Shaping a Nanobody to a Cyclophilin-like Domain

A surface of aromatic rings, prolines and small residues, with a few scattered charges, poses a problem of fit: a binder must cover nonpolar patches while leaving buried polar groups with partners. Such was the site on the cyclophilin TM1367-like domain-containing protein from bacteria, against which a nanobody was varied. All structures and outcomes described here were predicted by computation, and none was measured.

Target sequence: MPHPIRITVDKIEIDAQLSDTPAALALWEALPIERTVNTWGHEFYFDIGIRIENSAEASDIVEVGDIAYWPPGSALCIFFGRTPASQGQEIRAASPVTVLGTLIDTPTDKLRRVRTGTSIRIESKDIILRDSF

Starting nanobody: QVQLVESGGGLVQAGGSLRLSCAASGFTSTILRMAWYRQAPGKEREWVAAIYSGDGSTRYADSVKGRFTISRDNAKNTVYLQMNSLKPEDTAVYYCNVYSLSRGFELEEYWGQGTQVTVSA

Here is the predicted structure of the unmutated complex.
């Protein structure tokens, strides 16, 4: 089952979903997370302080709106366009990443204006768990 | 200071072979990827091959797959490009490229000055 999350960066609120893979569940269980972003072309990345192994399906090619884990920095990445590693129309990470989820809608024009050092918060939307306890 | 020094370029007949080297020195940051790019006159620079530090995996552009091999000397922080079955369209300046992650958590990119490869018919 998908896990709904909210991402807030520079007062921009974005709904997203994490997948139900073991890697995505590791991120889900660590929420909420509050950090500051680094930018690299049309990508945010920031340390999340947890170690997740890349899956066999890890790739350096991703799509707009992908939320991915990047092992070298123990980092979460959010892609909203081309990066310095991209060739042609592709979106390419600096090295292989594991996709953990995706943004519901990607407000690319707003995200392009966000600068390195801007606060980001990621938190669960606990609607699904309401009656489980 | 970070330095990338390419060597091994030259003139070779079609069907021949060359081995390029790129010695990386002065890095205080974590090297993530070492790669080769090339630029022919009047063309945009294009990616050729990469080797990733994390798992040692390699990737190749379609135009060179099966003919070129990227490898790394673990002891020397040196990347190689073995180029076999060379064709005139492989003629270009070949550049070494490195992605690294600084201790300040910034992705960095470095380029060498390039080495000329010329393949005659």
């Amino acid at each position: 089952m998908p896990h709904p999350i909210r991402i807030t960066v520079d007062k921009i609120e974005i709904d997203a979903q994490l997948s139900d893979t073991p890697a995505a569940l590791a991120l889900w269980e660590a929420l909420p997370i509050e950090r500051t972003v680094n930018t690299w072309g049309h990508e945010f990345y920031f340390d999340i302080g947890i170690r997740i192994e890349n899956s066999a399906e890890a790739s350096d090619i991703v799509e707009v709106g992908d939320i991915a884990y990047w092992p070298p920095g123990s980092a979460l990445c959010i892609f909203f366009g081309r990066t310095p590693a991209s060739q042609g129309q592709e979106i390419r990470a600096a090295s292989p990443v594991t996709v953990l989820g995706t943004l519901i809608d990607t407000p690319t024009d707003k995200l392009r204006r966000v600068r390195t050092g801007t606060s980001i918060r990621i938190e669960s939307k606990d609607i699904i768990l309401r009656d489980s306890f | 200071q970070v330095q990338l020094v390419e060597s091994g370029g030259g003139l070779v007949q079609a069907g021949g072979s060359l081995r390029l080297s790129c010695a990386a020195s002065g890095f205080t940051s974590t090297i993530l990827r070492m790669a080769w790019y090339r630029q022919a006159p009047g063309k945009e620079r294009e990616w050729v091959a990469a080797i990733y530090s994390g798992d040692g995996s390699t990737r190749y552009a379609d135009s060179v797959k099966g003919r070129f091999t990227i490898s790394r000397d673990n002891a020397k922080n040196t990347v190689y490009l073995q180029m076999n079955s060379l064709k005139p369209e492989d003629t270009a300046v070949y550049y070494c490229n490195v992605y690294s992650l600084s201790r300040g958590f910034e992705l960095e990119e470095y380029w060498g000055q390039g080495t000329q490869v010329t393949v005659s018919a």

Residues were numbered sequentially along each chain, with no antibody numbering scheme. At the start, the nanobody's CDR3 lay across target W40, Y45, W70 and A94, with F105 and L107 hydrogen bonding through their backbones to Y45. CDR1 reached target W70 and P72, and CDR2 met D60, S95 and P96. Each trial was made from, and compared with, the best design so far, the incumbent.

The first trial combined G104->D and L107->M in CDR3, and the design ranked higher. Position 104 had no lasting contact with the target before or after. M107 kept the leucine's contacts with target W40, W70 and A94 and its backbone bond to Y45, though it no longer packed against Y45. These contacts did not explain the gain, and both mutations were carried forward.

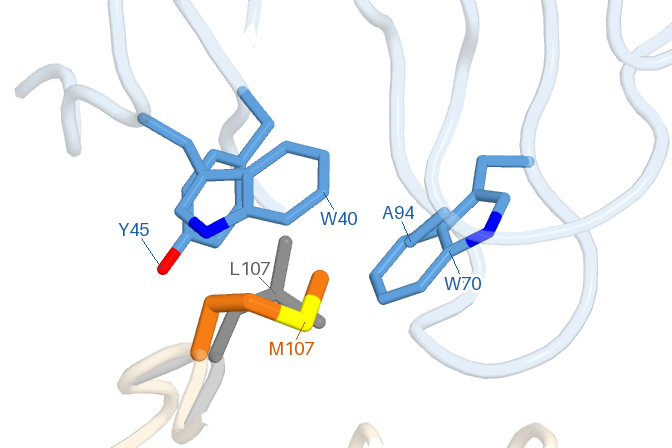
L107->M beside target W40, Y45, W70 and A94, with the old side chain gray, the new one orange and target residues blue. These views use one predicted model apiece and draw its polar contacts as dashes; some don't hold up in repeat predictions, and the text doesn't count them.

With E109->L, also in CDR3, predicted binding was weaker. The glutamate had made no persistent contact, whereas the leucine reached target P84. One added nonpolar contact was evidently not enough, perhaps because this position suited a polar group. E109 was retained.

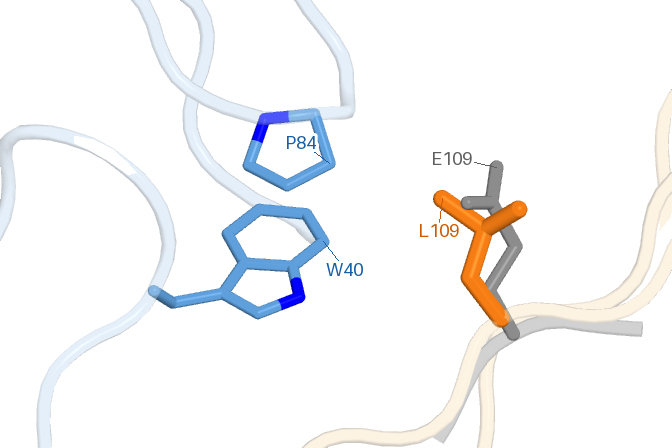
E109->L with target W40 and P84.

G54->Y in CDR2 was predicted to boost binding. Where glycine had made no stable contact, tyrosine lay against target P71 and P72, and binder R59 was no longer near the similarly charged target R92. Aromatic faces pair well with proline rings, a likely source of the gain. This design became the incumbent.

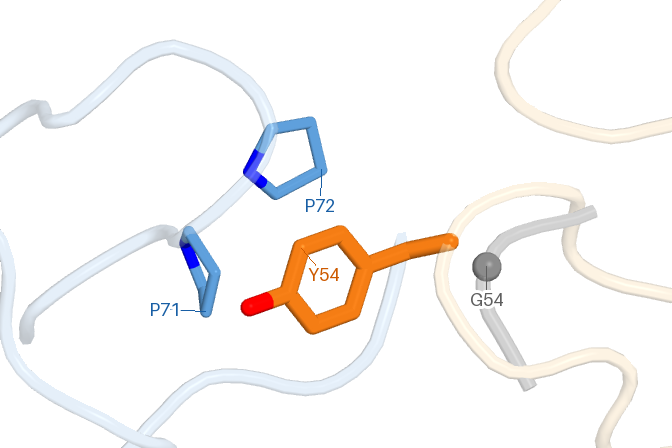
G54->Y with target P71 and P72.

M107->Y ranked far lower. The tyrosine touched target W40, W70 and A94, as methionine had, and added packing with Y45, but the backbone hydrogen bond to Y45 disappeared. A rigid ring among these aromatics probably pushed the CDR3 main chain out of position, and methionine stayed.

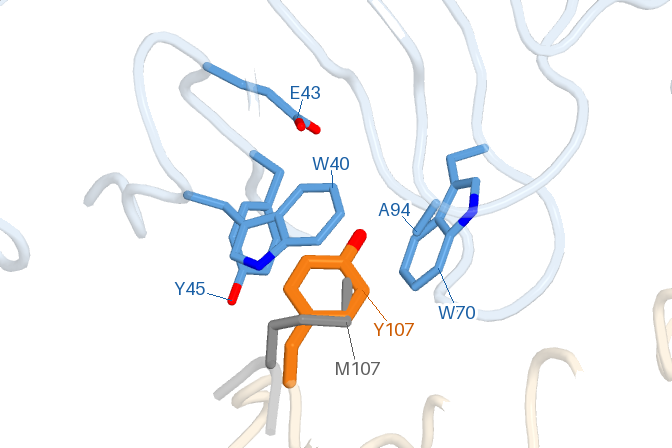
M107->Y among target W40, E43, Y45, W70 and A94.

Y54->P weakened predicted binding and was discarded. Proline lost the tyrosine's contacts with target P71 and P72, presumably because its ring, tied back to the main chain, could not reach them.

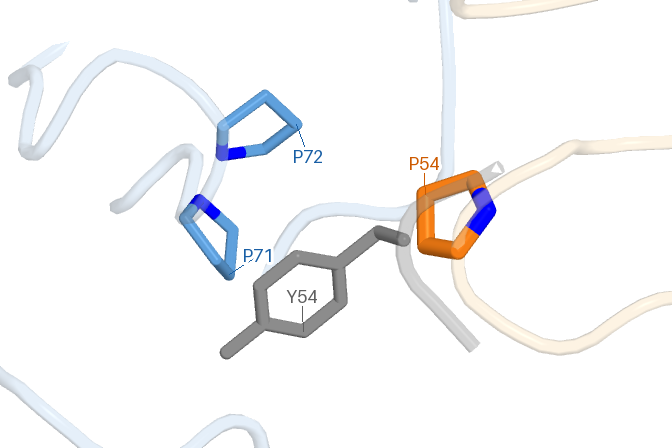
Y54->P with target P71 and P72.

Pairing Y52->N in CDR2 with E106->K in CDR3 made predicted binding much weaker. Y52 had hydrogen bonded to target D60 and covered S95 and P96; asparagine kept only S95. Residue 106 merely grazed target Y45 with either charge. Elsewhere, binder R59 again approached target R92, and binder Y99 traded its contact with A94 for a bond to the P84 backbone. The lost ring was a plausible cause, but the two mutations were not separated, and neither was kept.

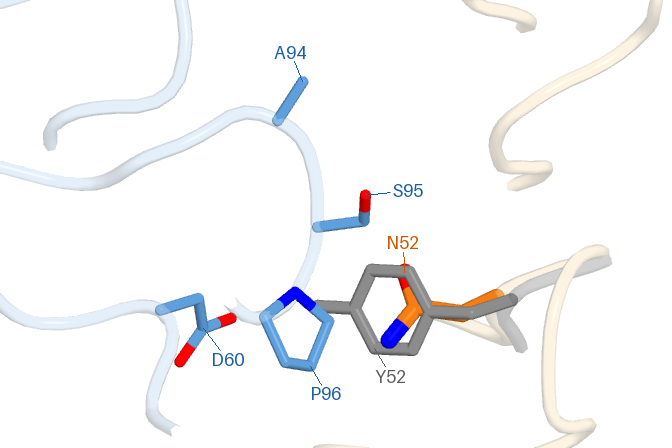
Y52->N with target D60, A94, S95 and P96.

Y99->S in CDR3 was predicted to diminish binding sharply. Serine kept none of the tyrosine's contacts with target W40, A85 and A94, probably leaving a nonpolar patch uncovered. Binder Y54 also slipped off P72, and binder R33 came near target R92, a potentially repulsive pairing. The incumbent stood.

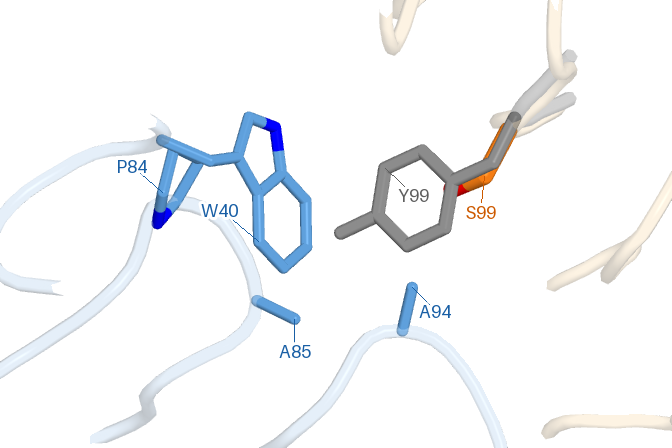
Y99->S with target W40, P84, A85 and A94.

R33->S in CDR1, together with Y99->I, ranked higher. Residue 33 only brushed target A94 in either form, while isoleucine kept W40 and A94 and released A85. New contacts appeared elsewhere: binder Y37 hydrogen bonded to the A85 backbone, binder E109 did so to W40, and binder W47 rested against R92. A compact hydrophobe may have let the partners settle closer, and removing the arginine may have eased repulsion. Neither could be credited alone, and both were carried forward.

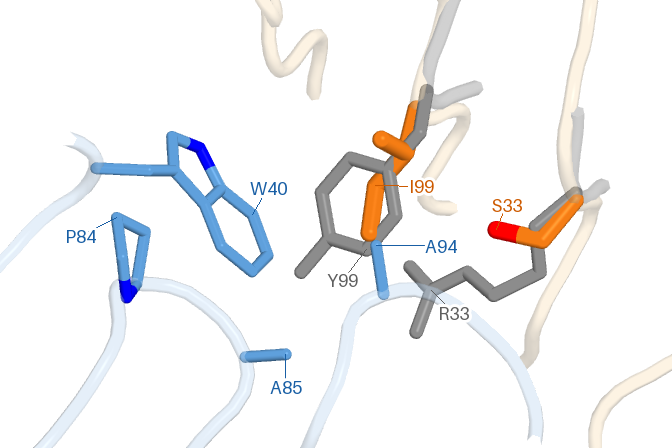
Y99->I and R33->S with target W40, P84, A85 and A94.

After L32->F in CDR1, predicted binding was far weaker. Phenylalanine preserved the leucine's contacts with target W70 and P72 and added A94 and S95. However, binder Y37 and R59 lost their hydrogen bonds to the backbones of A85 and A58, and binder Y54 left P71. The larger ring seemed to wedge the surrounding interface apart, and it was rejected.

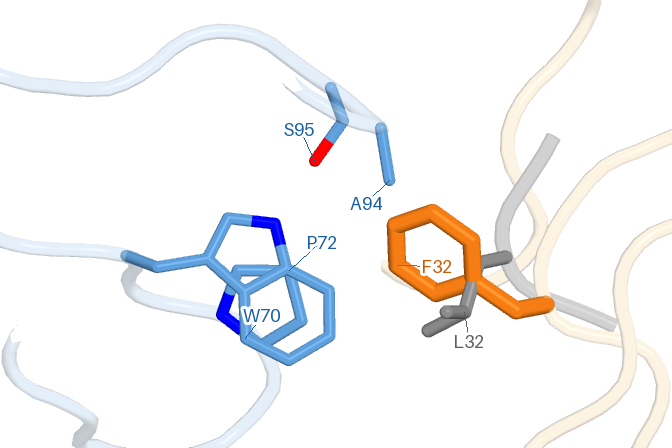
L32->F with target W70, P72, A94 and S95.

The reversion Y54->G ranked lower. Contact with target P71 and P72 vanished, as did the bond from binder Y37 to A85, while binder R59 shifted from A58 and P96 to lie against D60. The tyrosine, which was retained, thus appeared to steady the interface beyond its own patch.

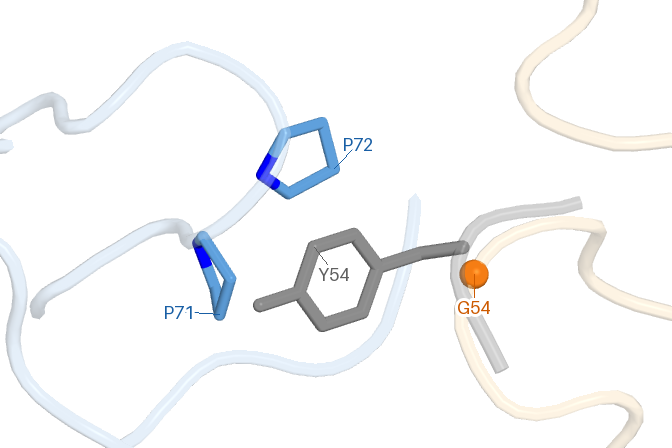
Y54->G with target P71 and P72.

M107->L left predicted binding essentially unchanged, so the incumbent kept methionine. In this background both side chains touched target W40, Y45, W70 and A94, and both allowed the backbone bond to Y45. Either nonaromatic hydrophobe seemed to fit, which hinted, without proof, that D104 had contributed to the first trial's gain.

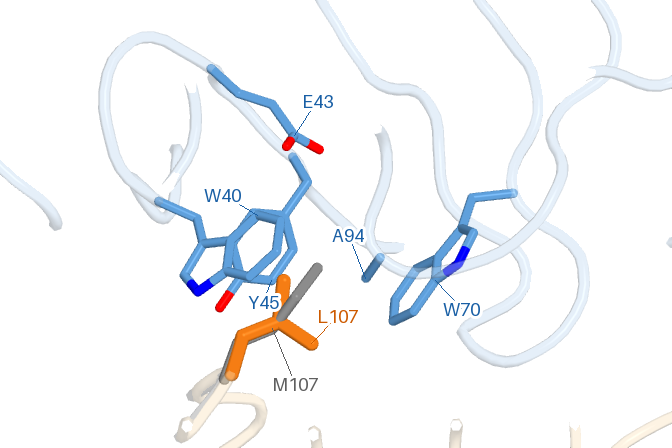
M107->L among target W40, E43, Y45, W70 and A94.

The combination of Y54->F and I99->N ranked far lower and was dropped. Y54 had covered target P71 and P72, and I99 had covered W40 and A94, but the variant could not be placed reliably on the target, so its contacts were unknown. By analogy with serine, a polar residue at 99 was the likelier cause, although the missing hydroxyl at 54 could not be ruled out.

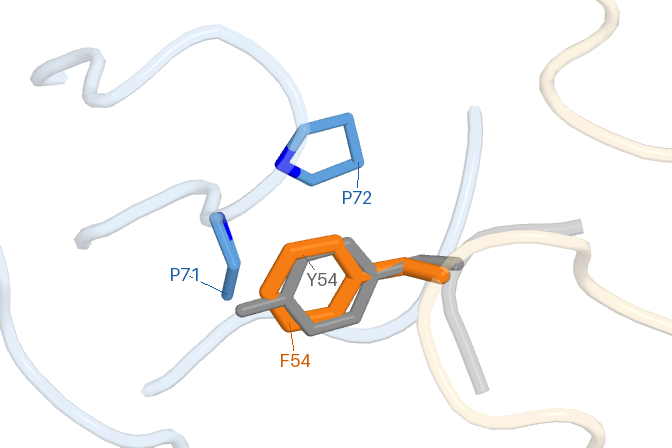
Y54->F with target P71 and P72.

R59->S in CDR2 was predicted to diminish binding. Arginine had formed a salt bridge with target D60, bonded to the A58 backbone and lain against P96, whereas serine managed only a hydrogen bond to D60. Length and charge probably both mattered along this loop, and arginine stayed.

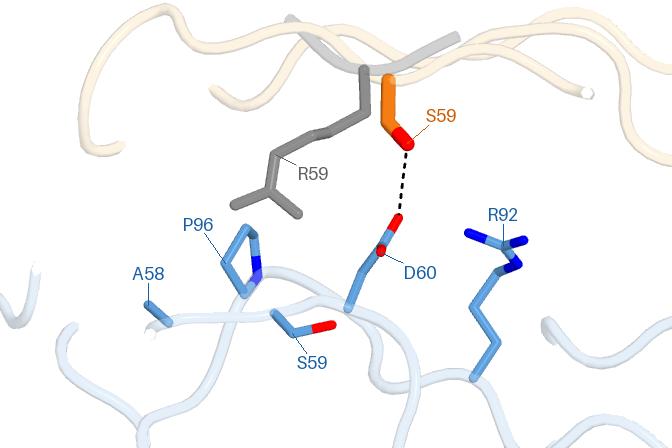
R59->S with target A58, S59, D60, R92 and P96.

With L32->I, predicted binding was stronger. Isoleucine held on to target W70 and exchanged P72 for A94. Since the two residues are the same size, the gain probably came from shape, with earlier branching offering a snug fit that avoided the disruption seen with phenylalanine. The mutation joined the incumbent.

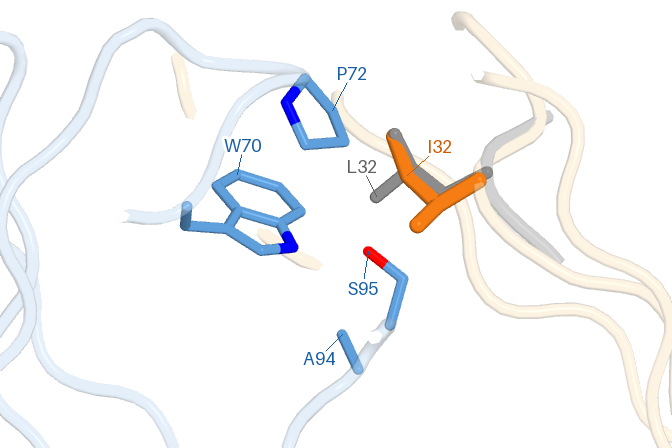
L32->I with target W70, P72, A94 and S95.

Y52->K ranked far lower. Lysine kept the tyrosine's contacts with target S95 and P96 and added a salt bridge to D60 and a bond to the A94 backbone. Binder I32 gained P72, but binder Y37, W47 and M107 lost their respective contacts with A85, R92 and A94. The new polar bonds apparently could not replace a flat ring over the proline, and tyrosine was kept.

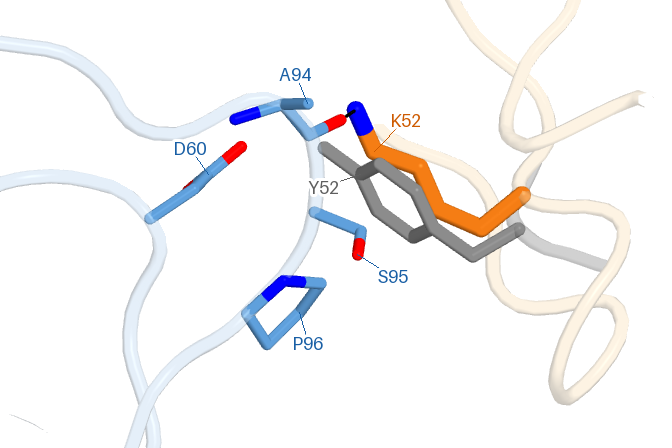
Y52->K with target D60, A94, S95 and P96.

S33->N with F105->A in CDR3 greatly weakened predicted binding. Asparagine, unlike serine, bonded to the target A94 backbone. Alanine kept the backbone bond to Y45 but lost the one to N38, along with all of the phenylalanine's packing against Y45, F46, D47 and G73. Binder W47 gained Q87 and Y52 bonded to D60, while the hydrogen bonds of Y37 and E109 broke. Removing the ring was the probable cause, though it was not tested alone, and neither mutation was kept.

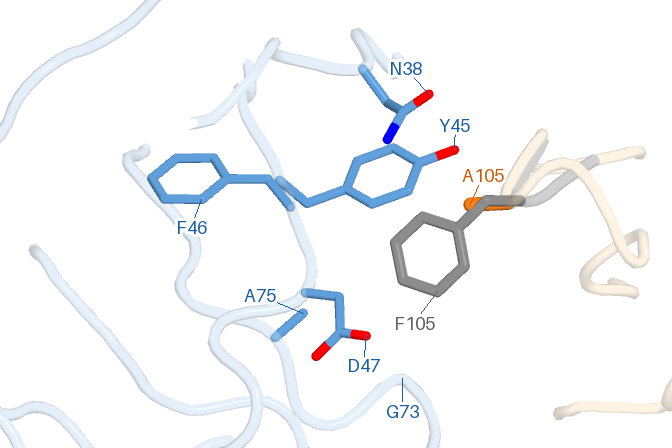
F105->A with target N38, Y45, F46, D47, G73 and A75.

The best design overall carried L32->I, R33->S, G54->Y, Y99->I, G104->D and L107->M. It ranked far higher than the starting nanobody, and its interface was predicted with confidence.

Final nanobody: QVQLVESGGGLVQAGGSLRLSCAASGFTSTIISMAWYRQAPGKEREWVAAIYSYDGSTRYADSVKGRFTISRDNAKNTVYLQMNSLKPEDTAVYYCNVISLSRDFEMEEYWGQGTQVTVSA

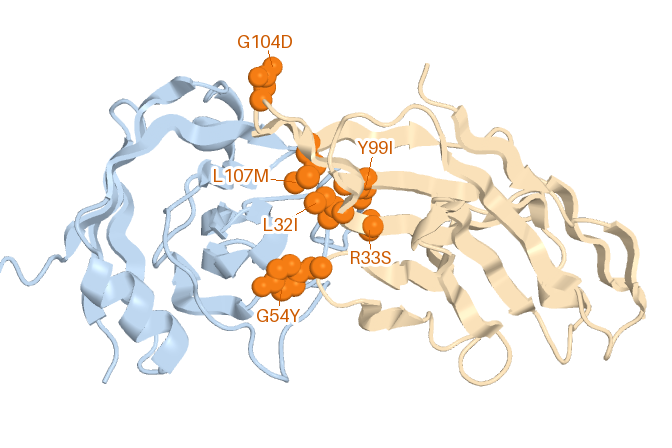
The final complex, with the target pale blue, the binder pale orange and side chains that differ from the start as orange spheres.

For this target, the predictions favored medium-sized hydrophobes against the patch formed by W40, Y45, W70 and A94: isoleucine at binder position 32, leucine at 101, methionine or leucine at 107, and isoleucine at 99 alongside serine at 33. They favored aromatic rings around that patch, with binder Y52 over target P96, Y54 against P71 and P72, and probably F105 along the strand from Y45 to D47. Polar anchors completed the modelled interface, namely the CDR3 backbone bonds to target N38 and Y45, binder R59 with target D60, Y37 with A85, and E109 with W40.

The predictions disfavored aromatic bulk at binder positions 32 and 107, small polar residues at 99, glycine or proline at 54, lysine at 52, serine at 59 and leucine at 109. A positive charge left near target R92 may also be worth avoiding. Above all, extra contacts at one position did not improve predicted binding when they came at the cost of the hydrogen bonds and packing around it.